The surface that this nanobody covered on its target, a YdhG-like domain-containing protein from the Terrabacteria group, was built mainly from strands and the loops around them. It presented a mixture of aromatic, aliphatic, polar and charged side chains.

Target sequence: MTDRPPTDRAEATARIDAILAALPDDQQAALRSLRELVAATAPEAEEAISYGVPAFRYHGRSLVGYAGAKAHCSFFPMSGSILDGHREALKAFDMAKGTVRFTPARPLPGDVVIAIVRERMAEIDAARR

Starting nanobody sequence: QVQLQESGGGLVQPGGSLRLSCAASGFTLEDGMSYWVRQAPEKGLEWVSTIVGPDGHTYYKDSVKGRFTVSRDNAKNTLYLQMNSLKPEDAAQYYCATFPFDDPGGADYRGQGTQVTVSS

Computed backbone of the complex, before any changes:
């Protein structure tokens, strides 16, 4: 890991706020909703900037990340196998290994986001034993 | 086994250009997050630029935006960093690194680095 975490959580949170505030209003709202859902699902996780994008870290490892782009939003579960397990529930979304794209008009289902985050936490926990 | 080999470093004058390359094996670069970091003497590692997944979305540290371009050639499984308008403060050992999405350990891999020297 070469992207060091910020000195404190307030600095990372402020940087993420600035990144999101620079996005179109609809993308900003969609990504703030995703951010809040992840934070609620993984209260032990800390916000960070990882690889240049807003992210959450769990036990010092990248949990999930997210970003806005010109034509869409992206969610990065950091695991291709976890996403493969949700392929049917996410069949309406554009998927690649470790990445799922969505738009403000078609946000990710909340229950699927929760499941992915918990599975990623379990994956990190298993790797630490 | 994942291996990363950087090349393209060297000595350049301020305002000059260099193109760094990173050949990858044991892992397909588009199946992860690939990035450049650098380390100057007596400094920690500093993130420079990232290219993500098959989409190829790119991200840059503010101080290099507009001067550096990260890219990837999927057919050659090679990551590039085009560095233009180089400044003395860009002098550093540059490393390419990758976070494979299909590695359950969640570990990053990093090459040995290539030295960029900018004469002041």
């Amino acid at each position: 890991m070469t992207d060091r975490p910020p000195t404190d959580r307030a600095e990372a949170t402020a940087r993420i706020d600035a990144i999101l505030a620079a996005l179109p209003d609809d993308q900003q709202a969609a990504l703030r909703s995703l951010r809040e859902l992840v934070a609620a699902t993984a209260p032990e996780a800390e916000e960070a900037i990882s690889y240049g994008v807003p992210a959450f870290r769990y036990h010092g490892r990248s949990l999930v990340g997210y970003a806005g782009a010109k034509a869409h939003c992206s969610f990065f579960p950091m695991s291709g196998s976890i996403l493969d397990g949700h392929r049917e529930a996410l069949k309406a979304f554009d998927m690649a290994k470790g990445t799922v794209r969505f738009t403000p008009a078609r946000p990710l289902p909340g229950d699927v986001v929760i499941a992915i985050v918990r599975e990623r936490m379990a994956e990190i926990d298993a790797a630490r034993r | 086994q994942v291996q990363l080999q950087e090349s393209g470093g060297g000595l350049v004058q301020p305002g000059g250009s260099l193109r760094l390359s990173c050949a990858a094996s044991g892992f397909t670069l588009e199946d992860g997050m690939s990035y450049w970091v650098r380390q100057a003497p007596e400094k920690g590692l500093e993130w420079v630029s990232t290219i993500v997944g098959p989409d190829g979305h790119t991200y840059y540290k503010d101080s290099v935006k507009g001067r550096f371009t990260v890219s990837r050639d999927n057919a050659k499984n090679t990551l590039y960093l085009q560095m233009n308008s180089l400044k003395p403060e860009d002098a550093a050992q540059y490393y390419c690194a990758t976070f494979p999405f299909d590695d359950p350990g969640g570990a990053d891999y990093r090459g040995q680095g290539t030295q960029v020297t900018v004469s002041s």

All the structures and effects on binding described here came from computational prediction, and none was measured at the bench. Each variant was compared with the parent sequence, meaning the best design up to that point. Residues are numbered sequentially along each chain, without an antibody numbering scheme.

The variant M33F+D108E was predicted to leave binding about the same. In CDR1, M33 had rested against target Y51, F76 and M78, and phenylalanine kept these partners while also reaching V53. In CDR3, D108 had hydrogen-bonded to target Y51, which the longer glutamate only grazed. A gain may have offset a loss, or both edits may have mattered little. Neither was kept.

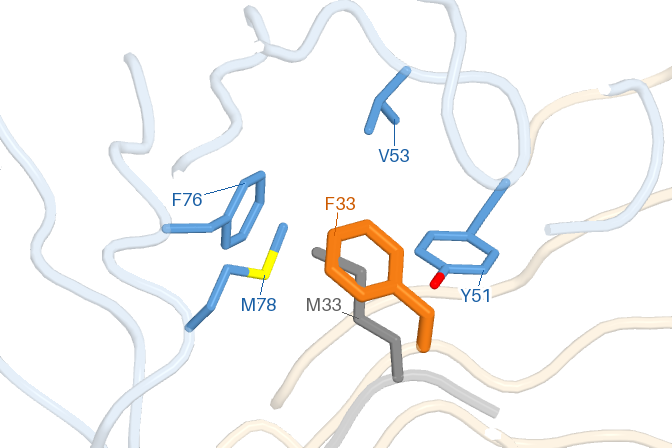
The M33F edit beside target Y51, V53, F76 and M78, with the old side chain in gray, the new one in orange and the target's residues in blue. Throughout, dashed lines are the polar contacts of just the one model drawn; a bond that most other predictions lack is treated as absent in the text.

M33L+F101S was predicted to weaken binding greatly, and the nanobody could no longer be placed reliably on the target. In the parent sequence, F101 of CDR3 lay against target M78, K97 and G98, with a main-chain hydrogen bond to G80. A small, polar serine probably could not replace that ring, although the leucine may have shared the blame.

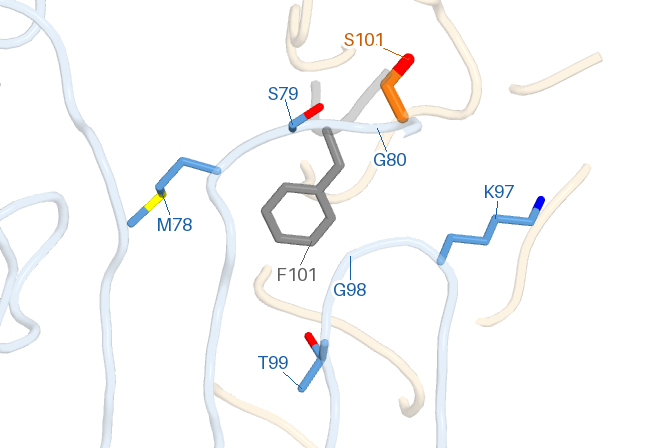
The F101S edit, with target M78, G80, K97 and G98 nearby.

H57Y made no appreciable difference to predicted binding. The CDR2 histidine had only brushed target A69, H72 and R101, whereas tyrosine settled against A69 and H72. Closer aromatic contact here apparently brought little benefit, and the parent sequence stood.

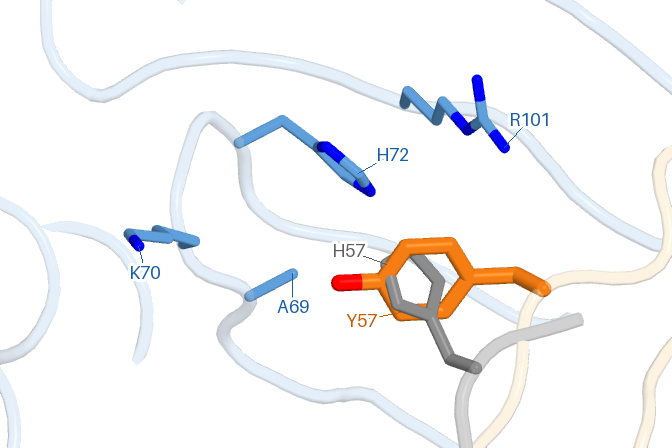
The H57Y edit near target A69, K70, H72 and R101.

F101M+D102K was predicted to diminish binding severely, leaving no trustworthy arrangement of the complex. Besides removing the ring beside target M78, the variant reversed the charge of binder D102, which had formed a salt bridge with target K97. Lysine facing lysine could be repulsive, but the effects of the two edits could not be separated.

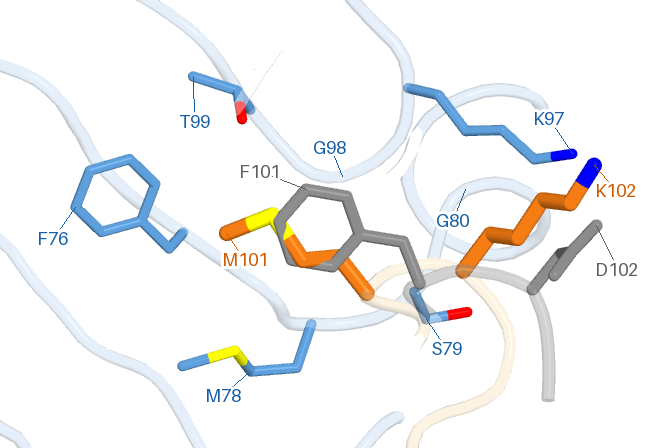
F101M+D102K laid onto the pose of the parent sequence, among target residues including M78, G80, K97 and G98.

H57D+G105S was predicted to strengthen binding greatly. Where histidine had scarcely met the target, D57 hydrogen-bonded to target H72 and S74 and formed a salt bridge with R101. In CDR3, the backbone hydrogen bond from G105 to target R61 gave way to a glancing contact. A short carboxylate suits a pocket of hydrogen-bond donors and positive charge, so D57 was the likelier source of the gain, though neither edit was tested alone. Both entered the parent sequence.

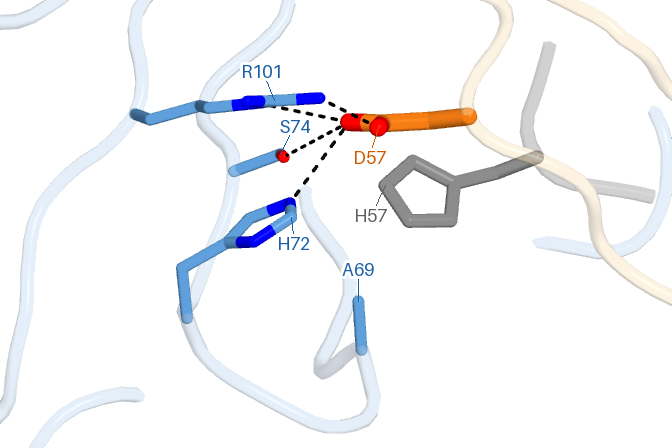
The H57D edit with target A69, H72, S74 and R101.

With F101V, binding was predicted to weaken sharply. Valine still touched target K97 and G98 but no longer reached M78, and new contacts from binder P104 to target R120 and E123 did not compensate. This single edit suggested that the position needed the reach of a large side chain, in keeping with both earlier variants that had lost the ring.

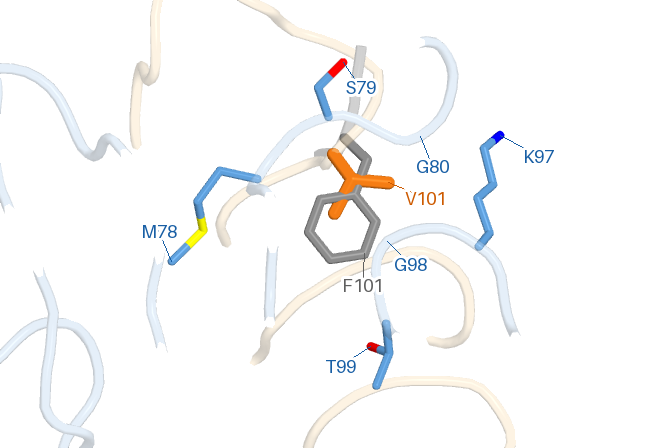
The F101V edit alongside target M78, G80, K97 and G98.

D31E was predicted to diminish binding. The CDR1 aspartate had leaned on target K97, and glutamate preserved that contact while adding a salt bridge to the same lysine. The contacts did not explain the loss, a reminder that an extra ion pair does not guarantee a better design.

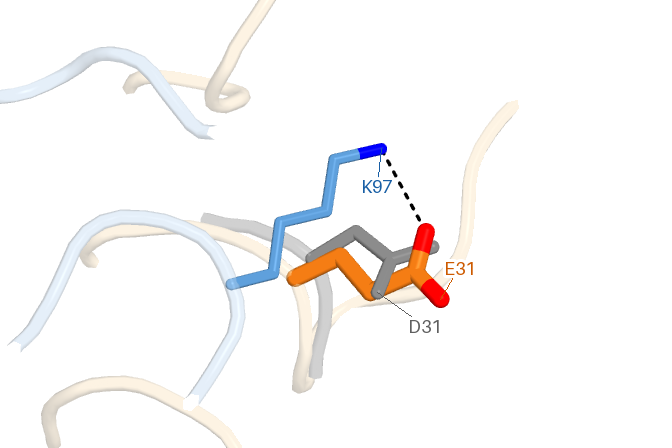
The D31E edit next to target K97.

V52I was predicted to weaken binding. Both valine and isoleucine at this CDR2 position sat against target F76, so no partner was gained or lost. The extra carbon may have crowded an already snug fit, but the contacts alone gave no clear reason.

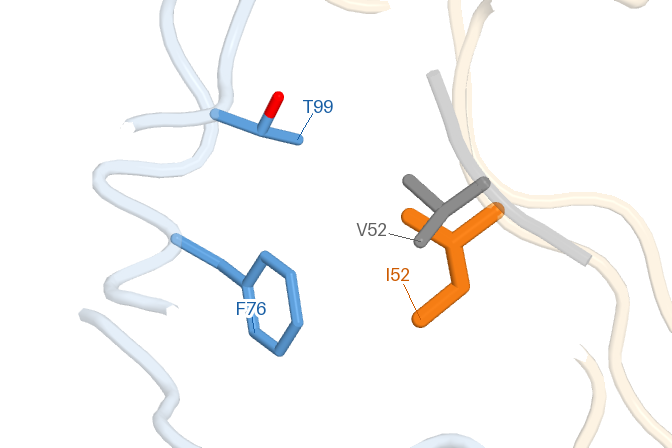
The V52I edit with target F76 and T99.

The pair Y35N+D57F was predicted to diminish binding by a wide margin. F57 lay against target H72 and R101 but could not reproduce the aspartate's hydrogen bonds or salt bridge. In CDR1, asparagine still touched target Y51, as the larger Y35 had. Loss of the polar network was the more evident explanation, though removing the tyrosine ring may also have been costly.

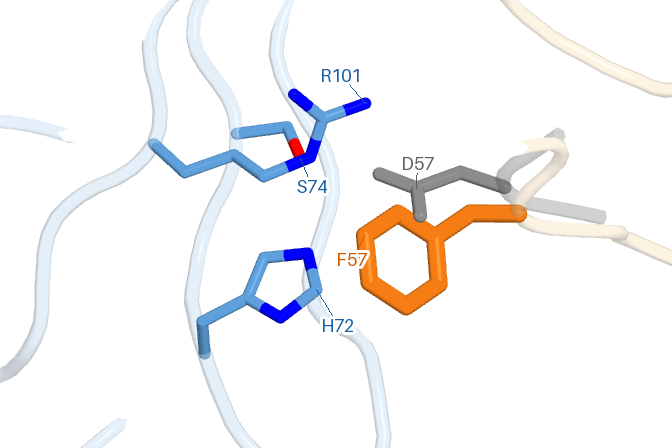
The D57F edit facing target H72, S74 and R101.

For Y59I, the prediction was weaker binding. The CDR2 tyrosine had spanned target V53, A67 and F76, a nonpolar patch on the strands, while isoleucine met only V53. Hydrophobic character alone seemed insufficient without the breadth of a ring.

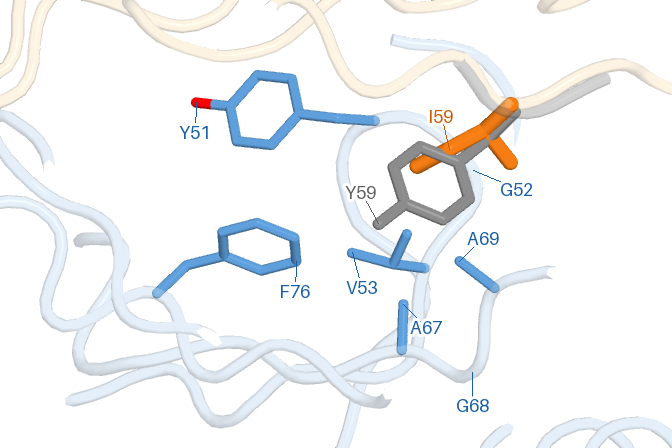
The Y59I edit amid target residues including V53, A67 and F76.

D57E+F99M was predicted to diminish binding. Glutamate retained the salt bridge to target R101 but lost the hydrogen bonds to H72 and S74, suggesting that length mattered as well as charge. In CDR3, F99 had touched both target Y51 and M78, and methionine held only M78. Either loss could have contributed, and new contacts from binder D102 to target M78 and S79 did not rescue the variant.

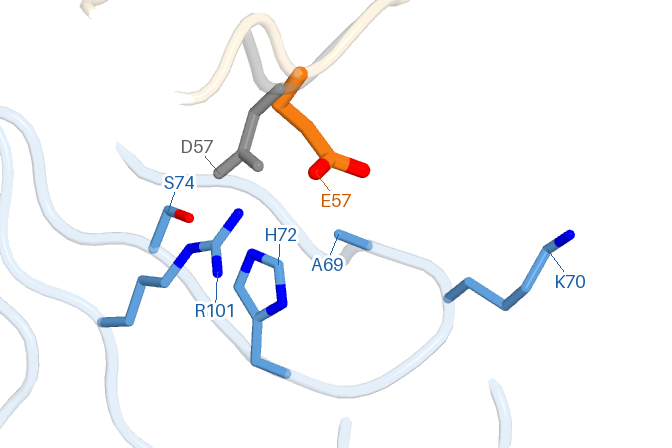
The D57E edit, with target H72, S74 and R101 among its neighbours.

S34A was predicted to boost binding. Neither serine nor alanine at this CDR1 position made lasting contact with the target, so the interface offered no direct explanation. Alanine may have fitted the nanobody's own interior better and steadied the flanking M33 and Y35, both of which met target Y51. The edit was carried forward in the parent sequence.

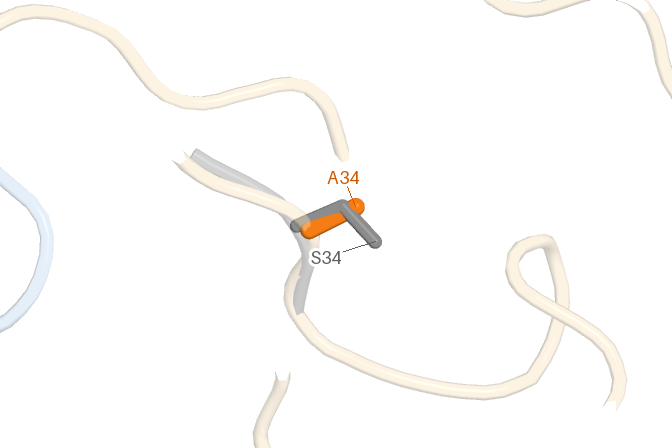
The S34A edit, with no target residue close enough to be drawn.

T50V+D55N was predicted to weaken binding. Valine resembles threonine in shape but lacks its hydroxyl, so it stayed against target Y51 while losing the hydrogen bond to that residue's backbone. N55, also in CDR2, gave up the salt bridge to target R101, although it still touched the arginine, reached A96 and hydrogen-bonded to T99. The nanobody shifted as well, gaining some contacts and losing others, including the main-chain bond between its F101 and target G80. The cost could not be assigned to either edit alone.

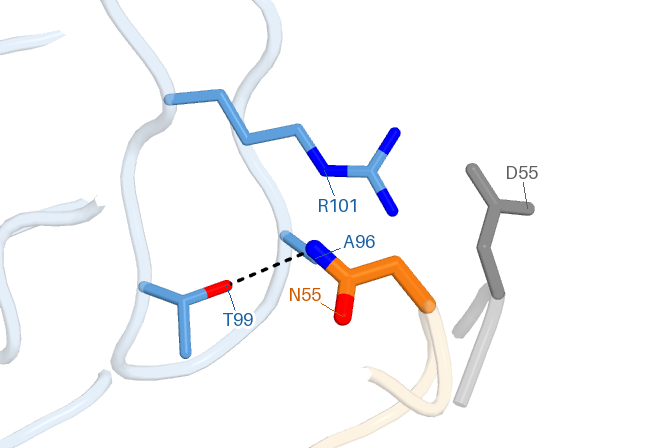
The D55N edit near target A96, T99 and R101.

M33N was predicted to diminish binding drastically, and no dependable binding mode emerged. Methionine had nestled among target Y51, F76 and M78, where a shorter, polar amide would probably be poorly accommodated. Together with the earlier tolerance of phenylalanine, this pointed to a need for a sizeable nonpolar side chain.

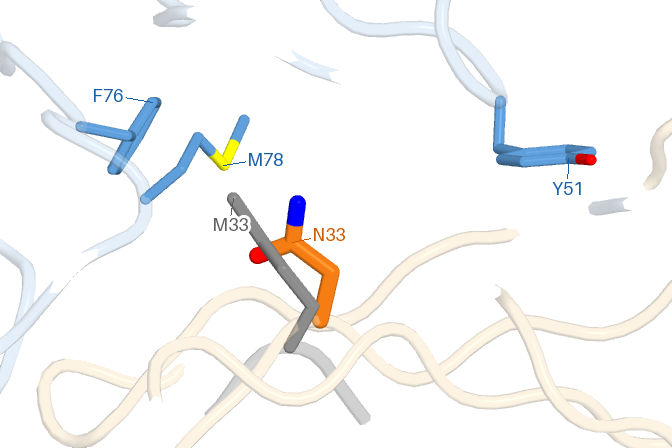
The M33N edit among target Y51, F76 and M78.

Y59F left predicted binding essentially unchanged and was not adopted. Phenylalanine covered target V53 and A67, just as tyrosine did in the parent sequence. Set beside Y59I, the result implied that the ring mattered and the hydroxyl was dispensable.

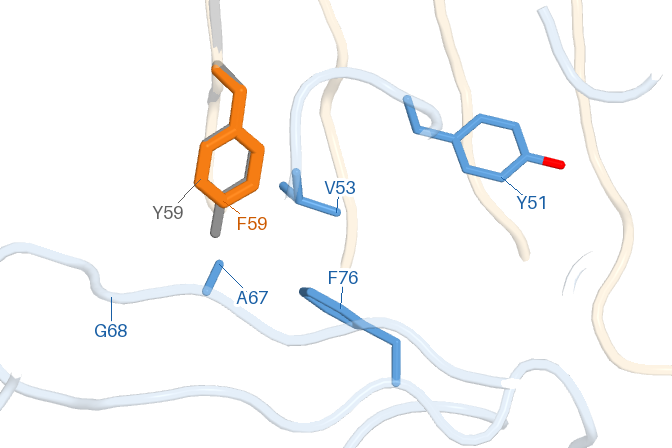
The Y59F edit beside target Y51, V53, A67, G68 and F76.

F99N was predicted to weaken binding. Asparagine remained against target Y51 and gained a hydrogen bond to it, but contact with M78 disappeared, as did that between binder F101 and target T99. Like methionine before it, asparagine kept just part of the ring's footprint, which suggested that bridging target Y51 and M78 was the useful feature.

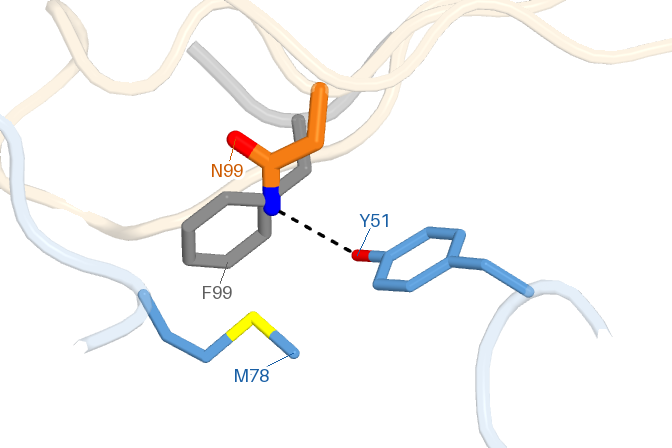
The F99N edit with target Y51 and M78.

The best design of the series carried S34A+H57D+G105S. It was predicted to bind far more strongly than the starting nanobody, and its interface was modelled with confidence.

Best sequence: QVQLQESGGGLVQPGGSLRLSCAASGFTLEDGMAYWVRQAPEKGLEWVSTIVGPDGDTYYKDSVKGRFTVSRDNAKNTLYLQMNSLKPEDAAQYYCATFPFDDPSGADYRGQGTQVTVSS

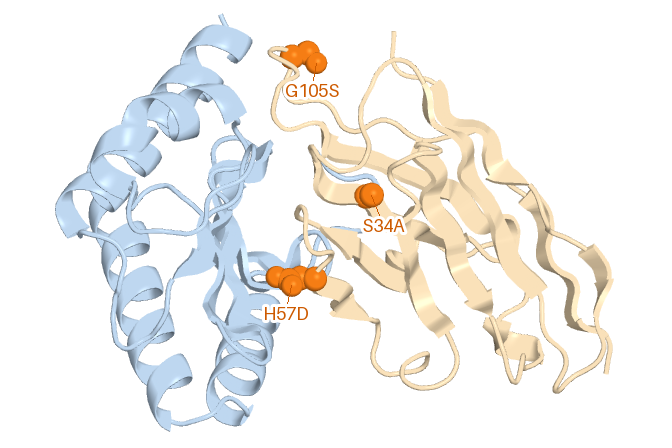
The whole final complex, with the target in pale blue, the nanobody in pale orange and the side chains that differ from the start as orange spheres.

Overall, the predictions favored a binder that matched two kinds of surface. Against the nonpolar patch of target Y51, V53, F76 and M78, they favored a sizeable hydrophobic residue at binder position 33, phenylalanine at 99 and 101, an aromatic ring at 59, and valine over isoleucine at 52. Binder Y35, W47, T50 and D108 completed the surroundings of target Y51, though none was tested alone. Just off the interface, alanine was preferred to serine at binder position 34.

Against the polar, basic patch of target H72, S74, K97 and R101, the favored designs carried aspartate at binder positions 55, 57 and 102. The case was strongest at 57, where the short acid combined hydrogen bonding with a salt bridge, although the evidence for each aspartate came from paired edits. The predictions argued most clearly against shrinking binder F101 or putting a small polar residue at 33. They also discouraged removing the rings at 59 and 99, giving up those acidic charges, or assuming that glutamate could stand in for aspartate at 31 or 57.